The target is the ferredoxin subunit of a bacterial 3-phenylpropionate/trans-cinnamate dioxygenase: MTDWIDTVAFDEIDDEDVVRFDHAGRTFAIYRVDDEVYASDGLCTHEHVHLCDGLVMGHVIECPKHNGRFDVRDGRPLGAPVCEKLRTYPARVEGGRVLIEI

The starting binder is a nanobody: QVQLVESGGGSVQAGGSLRLSCVASGDTSSIVAMGWFRQAPGKEREGVAALRVRTGKTYYADSVKGRFTVSLDNAKNTVYLQMNSLKPEDTALYYCAAAEVRYASLLRVSSYSYWGQGTQVTVSA

Predicted structure:
């Protein structure tokens, strides 16, 4: 079994928004869309800036630099300038906490 | 280090307006969000409004939506809170705050590392 790690309280993420989570020298982005949660690597694949500084629009995260966009559900790039897939991690809410599997 | 100085507080009758200003100085390049909080006597400090510096996305407590507007003038390193249709329950000491990292909701006190000294807003019936 892979490790599910505790990250942030679900109610600490505003709807249609993203926060940063750091663990063991790695950084992650944790997204909330309605009652759903998602997780990805914290840095944009194009410019290596923090995705938590970007804009969430539905299931799309727009990188704050050069406006690259990804689907938060699977990390796929949604057009230029980004072309590399963003790594995502299974995420779920348990006991009011967001858990991610890394 | 970041220093925050609020101004613009005062007394106003219910239904009136005030505009608060908060000037940020020092090493502001790392600031990702700024917010306004308030504390009435005997109550805990609560989030009022916030914005993200890079995207301009704004956040408001339900009790102030439609009445208050937060905005930022990057050239002046100044965040504003326009308060319209003021009510006696808006009476509080208002604080400006700045965050370097977004680990939680921007209306939560725990998200902020830097705080101003506060400016008093008093709304009489």
């Amino acid at each position: 079994m892979t490790d599910w790690i505790d990250t942030v309280a679900f109610d600490e993420i505003d709807d249609e928004d993203v926060v940063r989570f750091d663990h063991a020298g790695r950084t992650f982005a944790i997204y909330r869309v309605d009652d759903e949660v998602y997780a990805s690597d914290g840095l944009c694949t194009h410019e290596h800036v923090h995705l938590c500084d970007g804009l969430v629009m539905g299931h799309v995260i727009e990188c704050p630099k050069h406006n690259g966009r990804f689907d938060v559900r699977d990390g796929r790039p949604l057009g230029a300038p980004v072309c590399e897939k963003l790594r995502t991690y299974p995420a779920r809410v348990e006991g009011g906490r967001v858990l991610i599997e890394i | 280090q970041v220093q925050l100085v609020e101004s613009g507080g005062g007394s106003v009758q219910a239904g009136g307006s005030l505009r608060l200003s908060c000037v940020a100085s020092g090493d502001t390049s790392s600031i990702v969000a700024m917010g306004w909080f308030r504390q009435a006597p005997g109550k805990e400090r609560e989030g009022v409004a916030a914005l993200r510096v890079r995207t301009g996305k704004t956040y408001y407590a339900d009790s102030v939506k439609g009445r208050f507007t937060v905005s930022l003038d990057n050239a002046k390193n100044t965040v504003y809170l326009q308060m319209n249709s003021l009510k006696p329950e808006d009476t509080a000491l208002y604080y400006c705050a700045a965050a370097e990292v977004r680990y939680a909701s921007l209306l939560r006190v725990s998200s902020y590392s830097y705080w101003g000294q506060g400016t008093q807003v008093t709304v009489s019936a």

The target site is rich in acids, including E12, D14, D17, D22 and D53, with basic R20 and nonpolar L55 and P64 among them. The nanobody, numbered sequentially rather than by an antibody scheme, approaches mainly through CDR2 and CDR3. Every structure and binding effect here is computed, not measured. Each trial alters the current lead, initially the starting binder.

Imagine the binder with Y59K in CDR2 and A104I in CDR3. How does its predicted affinity compare?

Prediction: Much lower. Y59 originally lies against target D14 and D17, hydrogen-bonding to D17, while A104 touches target E12. The variant has no reliable pose, and neither substitution can be blamed alone.

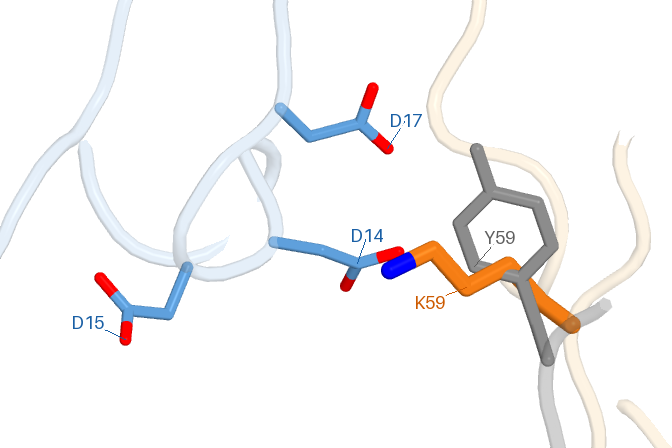
Y59K near target D14, D15 and D17, with the old side chain gray, the new one orange and target residues blue. In every panel, a dashed line is a polar contact in that particular model; the text goes by what most predictions agree on, which may be fewer bonds.

Does Y103T in CDR3 make the modelled binder less effective?

Prediction: Yes, less effective. Tyrosine rests against target R20 and hydrogen-bonds to D22. Threonine keeps a hydroxyl but probably lacks the reach, although no dependable pose emerges to confirm this.

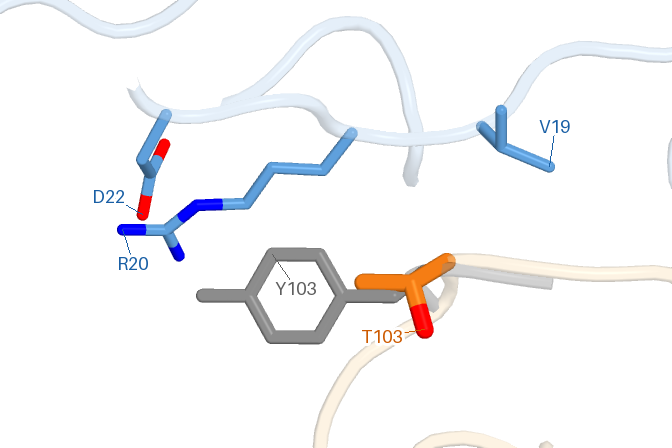
Y103T beside target V19, R20 and D22.

Is a variant with K57F in CDR2 and S105I in CDR3 predicted to bind more strongly?

Prediction: No, far more weakly. K57 pairs with target D17 and hydrogen-bonds to the E16 backbone, while S105 hydrogen-bonds to target D14 and the E12 backbone. Nonpolar side chains cannot make such bonds, but the uncertain pose leaves each substitution's share unknown.

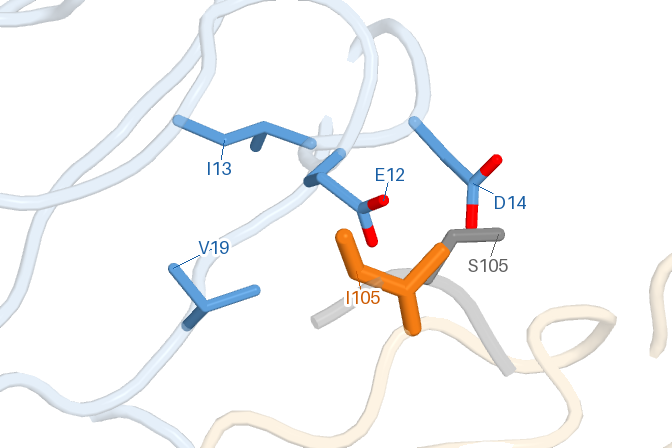
S105I laid onto the earlier pose, near target E12 and D14.

With S105N and S110Y in CDR3, is the expected binding stronger or weaker?

Prediction: Much weaker. S105 sits against target E12, which S110 only grazes. Both replacements are larger and may crowd this spot, though the variant finds no convincing pose.

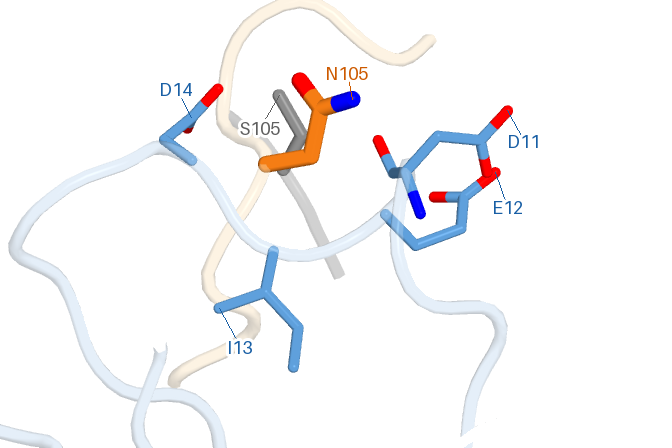
S105N laid onto the earlier pose, near target D11, E12 and D14.

Suppose the only substitution is S110R. What happens to predicted affinity?

Prediction: It is roughly unchanged. Arginine turns a glancing contact with target E12 into a salt bridge. Binder R108 already pairs with that acid, which may explain why little is gained. The current lead stays.

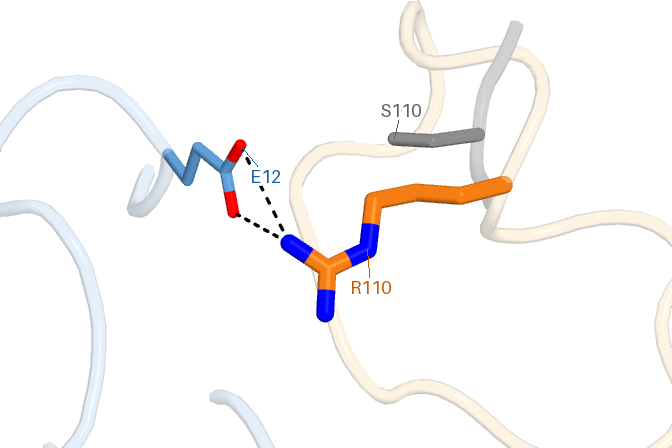
S110R beside target E12.

Do R52K and Y59M, both in CDR2, reduce the binder's computed effectiveness?

Prediction: No, it is far more effective, and becomes the current lead. K52 keeps arginine's salt bridge to target D17 and its hydrogen bonds to the C52 and G54 backbone, and also touches D53. M59 stays against target D14 but leaves D17.

Elsewhere, binder V32 meets target D53, binder T55 meets target L55, and binder L106 makes a backbone hydrogen bond to target D14. The binder gives up K57's salt bridge and S105's packing against target E12. The slimmer side chains may let the loops settle better, but this trial cannot divide the credit.

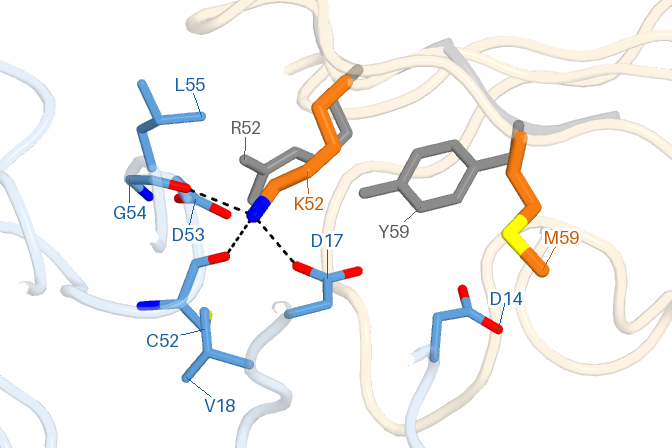
R52K and Y59M among target D14, D17, C52, D53 and G54.

Is V101D in CDR3 predicted to strengthen binding?

Prediction: No, it weakens it greatly. Valine leans on target R20. Aspartate might seem a natural partner for arginine, yet the binder adopts a different pose in which D101 merely brushes target M57. The surrounding acids may repel it.

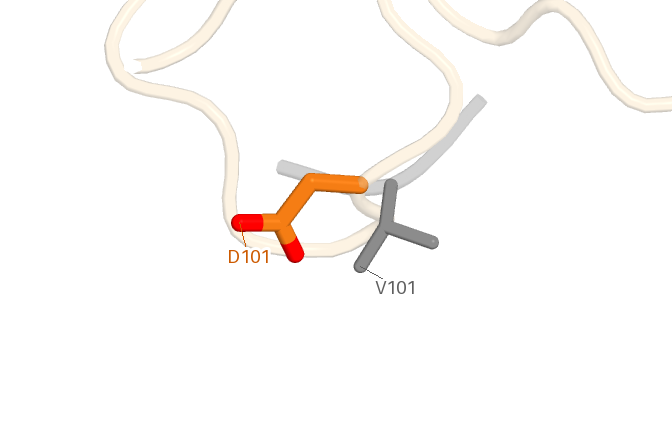
V101D with the old binder laid onto the new pose, and no target residue close enough to draw.

Is the Y103W variant a stronger or weaker predicted binder than the current lead?

Prediction: Far weaker, with no trustworthy pose. Tryptophan is aromatic but bulkier and lacks the hydroxyl, so it probably cannot both lie against target R20 and reach D22 as tyrosine does.

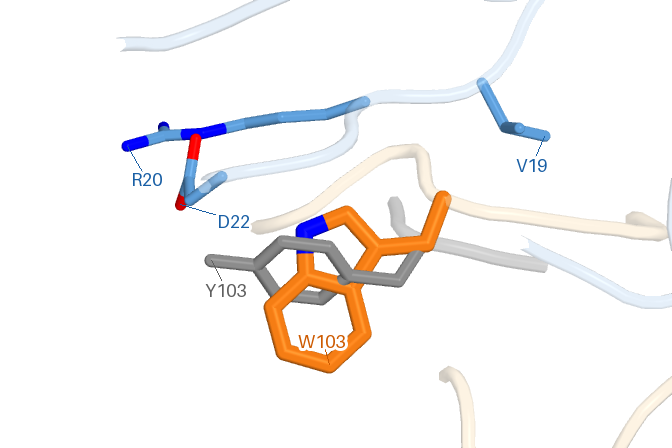
Y103W laid onto the earlier pose, near target V19, R20 and D22.

Picture the current lead with V32Q in CDR1. How does its computed affinity compare?

Prediction: Much lower. Compact valine sits against target D53. The longer, polar glutamine may not fit there, though the pose is too uncertain to tell.

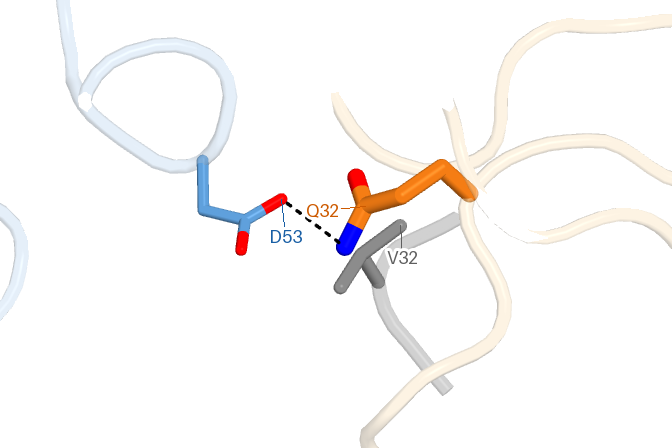
V32Q beside target D53.

Does R102I in CDR3 leave the binder less effective in the model?

Prediction: Yes. Isoleucine keeps the backbone-to-backbone hydrogen bond with target R20, but loses arginine's salt bridge to D17 and hydrogen bond to the V18 backbone. Binder K52 also leaves target D53, and L106 loses its bond to target D14. Arginine's charged tip seems to help seat the loops.

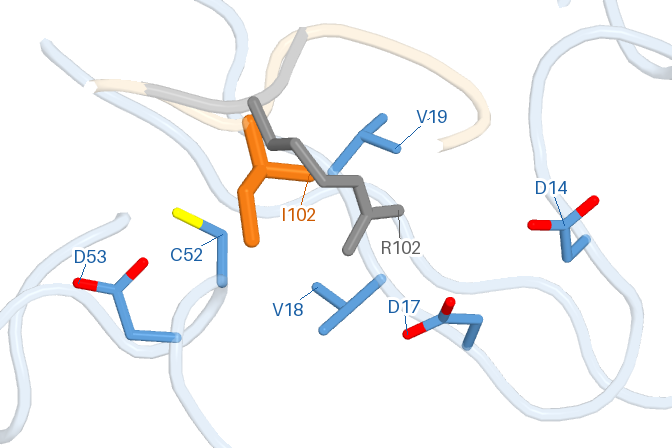
R102I among target D14, D17, V18 and C52.

Is the T55E variant, altered in CDR2, expected to bind more strongly?

Prediction: No, far more weakly. Both side chains lie against target G54 and L55, and binder K57 even regains its salt bridge to target D17. The contacts do not explain the drop, but a negative charge beside a nonpolar patch and target D53 is a plausible cause.

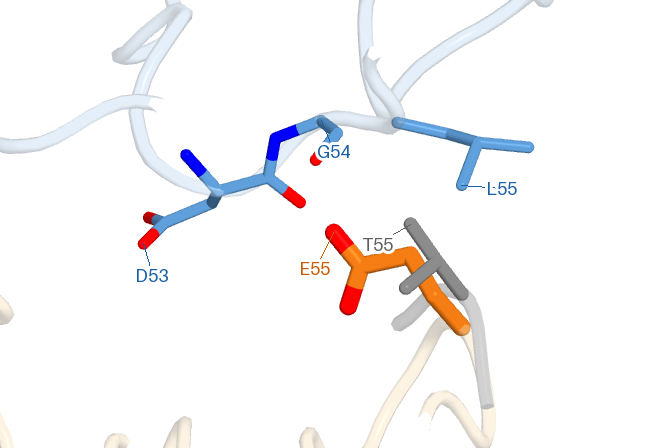
T55E beside target D53, G54 and L55.

Do R102Y and R108K together in CDR3 give a stronger or weaker predicted binder?

Prediction: Much weaker. Y102 keeps the backbone bond to target R20 and touches C52 and D53, but drops the bonds to D17 and V18. K108 touches target E12 without arginine's salt bridge. Binder S105 regains its packing on target E12, while binder K52 loses hold of target C52, D53 and G54. Either substitution may contribute.

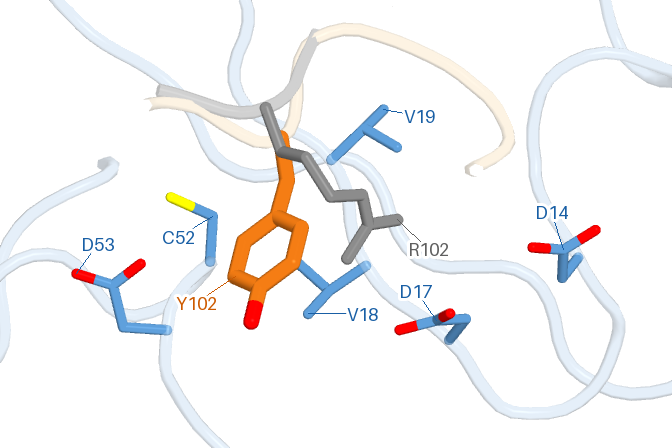
R102Y among target D17, V18, C52 and D53.

Consider R108M alone. How does its modelled affinity compare with the current lead's?

Prediction: Lower. Methionine still lies against target E12 but cannot form a salt bridge, and binder A104 loses its contact with that acid. Packing alone appears insufficient here.

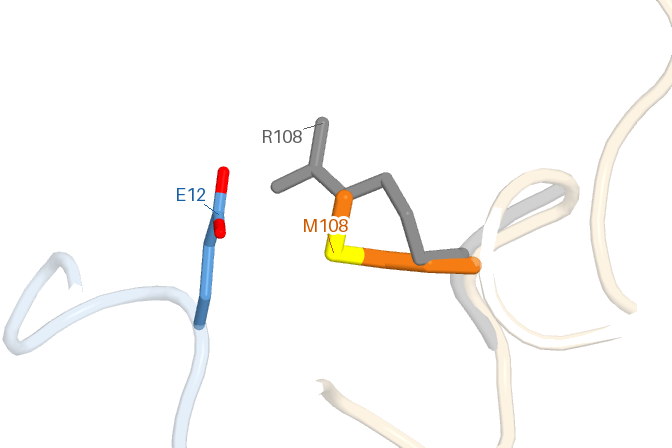
R108M beside target E12.

Does Y103E make the binder less effective, as computed?

Prediction: Yes, far less, and no reliable pose is found. Glutamate could in principle pair with target R20, but it removes the ring and probably brings a like charge toward target D22.

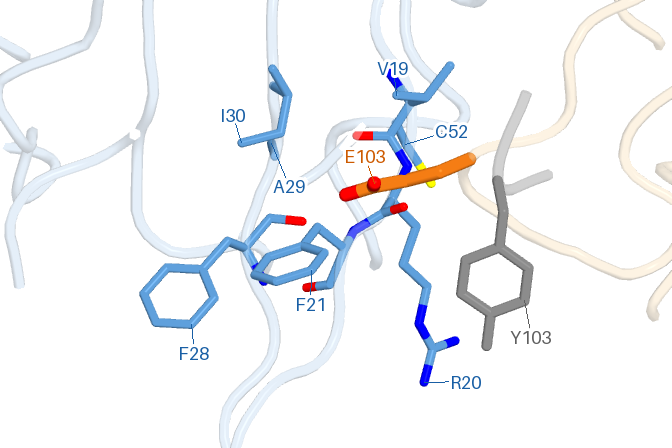
Y103E laid onto the earlier pose, near target V19, R20 and F21.

Is L106F in CDR3 predicted to tighten binding?

Prediction: No, binding is much weaker. L106 bonds to target D14 through its backbone, whereas F106 holds no lasting contact and the pose shifts. Binder K52 trades target D17 and C52 for D14, binder K57 also pairs with D14, and binder R54 takes over D17. Binder V32 leaves target D53. The larger ring may reshape the loop, and the new salt bridges do not compensate.

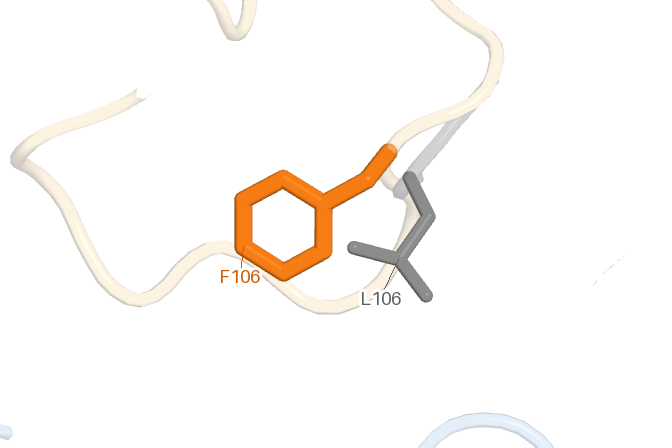
L106F with the old binder laid onto the new pose, and no target residue close enough to draw.

Is the R54L variant, altered in CDR2, expected to be a stronger or weaker binder?

Prediction: Stronger, so it becomes the current lead. Both side chains rest on target P64, and arginine has no salt bridge in this pose. The contacts are unchanged, but leucine plausibly suits the nonpolar proline ring better.

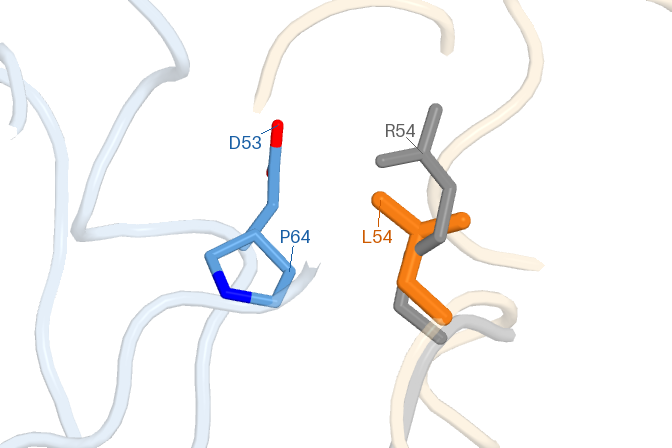
R54L beside target D53 and P64.

Imagine M59Y, which restores the starting residue. How does predicted affinity change?

Prediction: It falls sharply. Tyrosine keeps the contact with target D14 and recovers its packing and hydrogen bond with D17, while binder R102 gains contacts with target D14 and V19. However, binder K52 leaves target D53 and L106 loses its bond to target D14. Methionine thus matters in its own right here, perhaps by leaving room for those contacts.

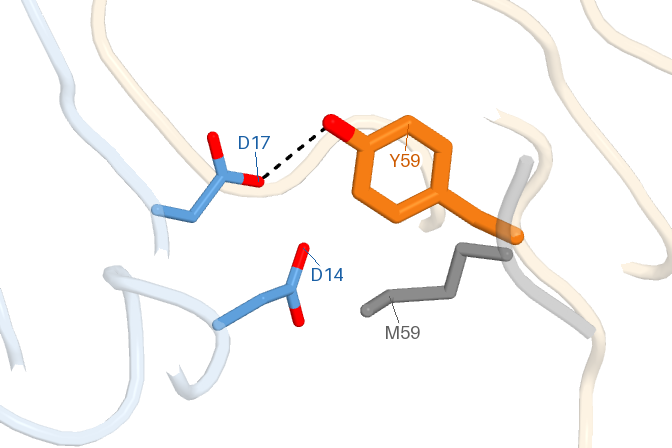
M59Y beside target D14 and D17.

Does T55V lessen the binder's predicted effectiveness?

Prediction: No, it is more effective and becomes the current lead. Valine replaces threonine's hydroxyl with a methyl group, keeps the contacts with target G54 and L55, and adds P64. Together with the glutamate result, this suggests a patch that prefers nonpolar partners.

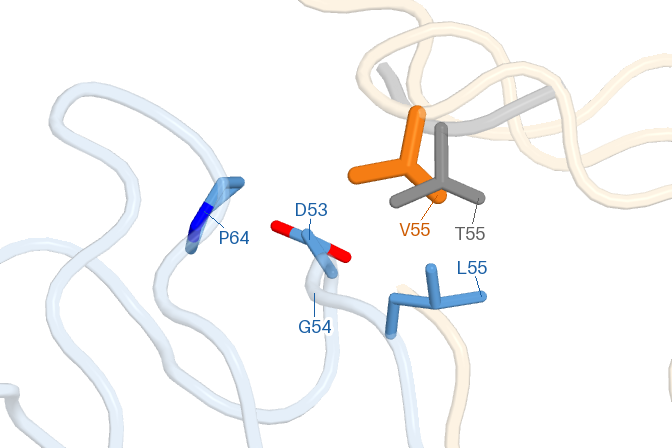
T55V among target D53, G54, L55 and P64.

Is L107D in CDR3 predicted to bind more strongly?

Prediction: No, much more weakly, with no credible pose. L107 has no persistent target contact, so lost contacts cannot explain this. Aspartate may disturb the loop or be repelled by nearby target acids.

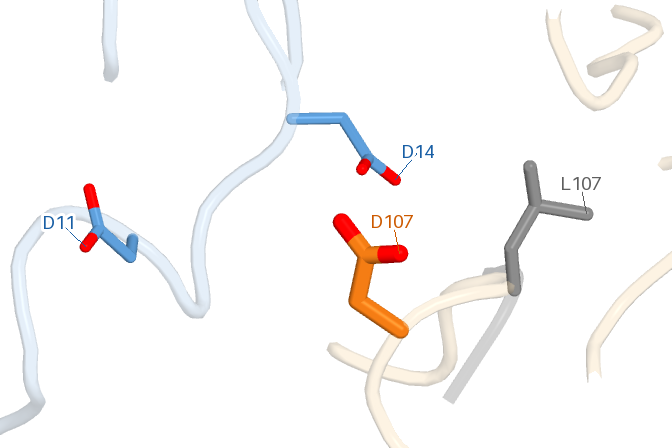
L107D laid onto the earlier pose, near target D11 and D14.

The best design carries R52K, R54L, T55V and Y59M, all in CDR2. It is predicted to bind far better than the start, with a confidently modelled interface.

Its sequence is: QVQLVESGGGSVQAGGSLRLSCVASGDTSSIVAMGWFRQAPGKEREGVAALKVLVGKTMYADSVKGRFTVSLDNAKNTVYLQMNSLKPEDTALYYCAAAEVRYASLLRVSSYSYWGQGTQVTVSA

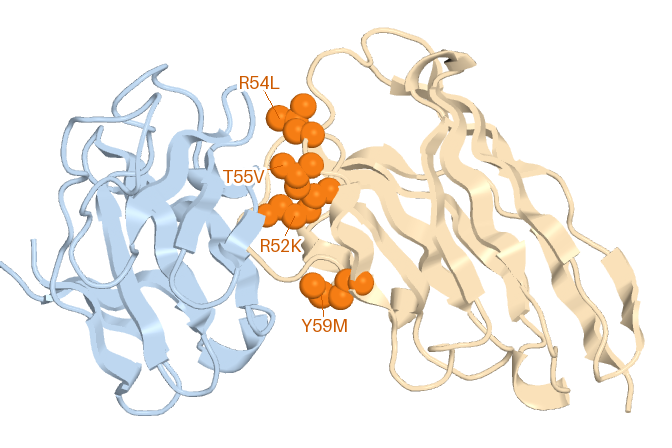
The final complex, with the target pale blue, the binder pale orange and side chains that differ from the start as orange spheres.

The predictions favor positive side chains where they meet this target's acids directly: binder K52 and R102 at target D17, and binder R108 at target E12. The advantage of lysine over arginine at 52 is not tested alone. In CDR3, they favor tyrosine at 103, spanning target R20 and D22, valine at 101 against R20, and leucine at 106, whose backbone bonds to target D14. Small A104 and S105 sit by target E12, though their replacements are only tested in pairs.

Elsewhere the predictions favor modestly sized nonpolar side chains: binder L54 and V55 on the target's G54, L55 and P64 patch, binder M59 against target D14, and binder V32 against target D53. They disfavor acids at binder positions 55, 101, 103 and 107, larger rings at 59, 103 and 106, and loss of arginine at 102 or 108. An extra salt bridge or hydrogen bond is no assurance of better predicted binding, especially when it displaces contacts nearby.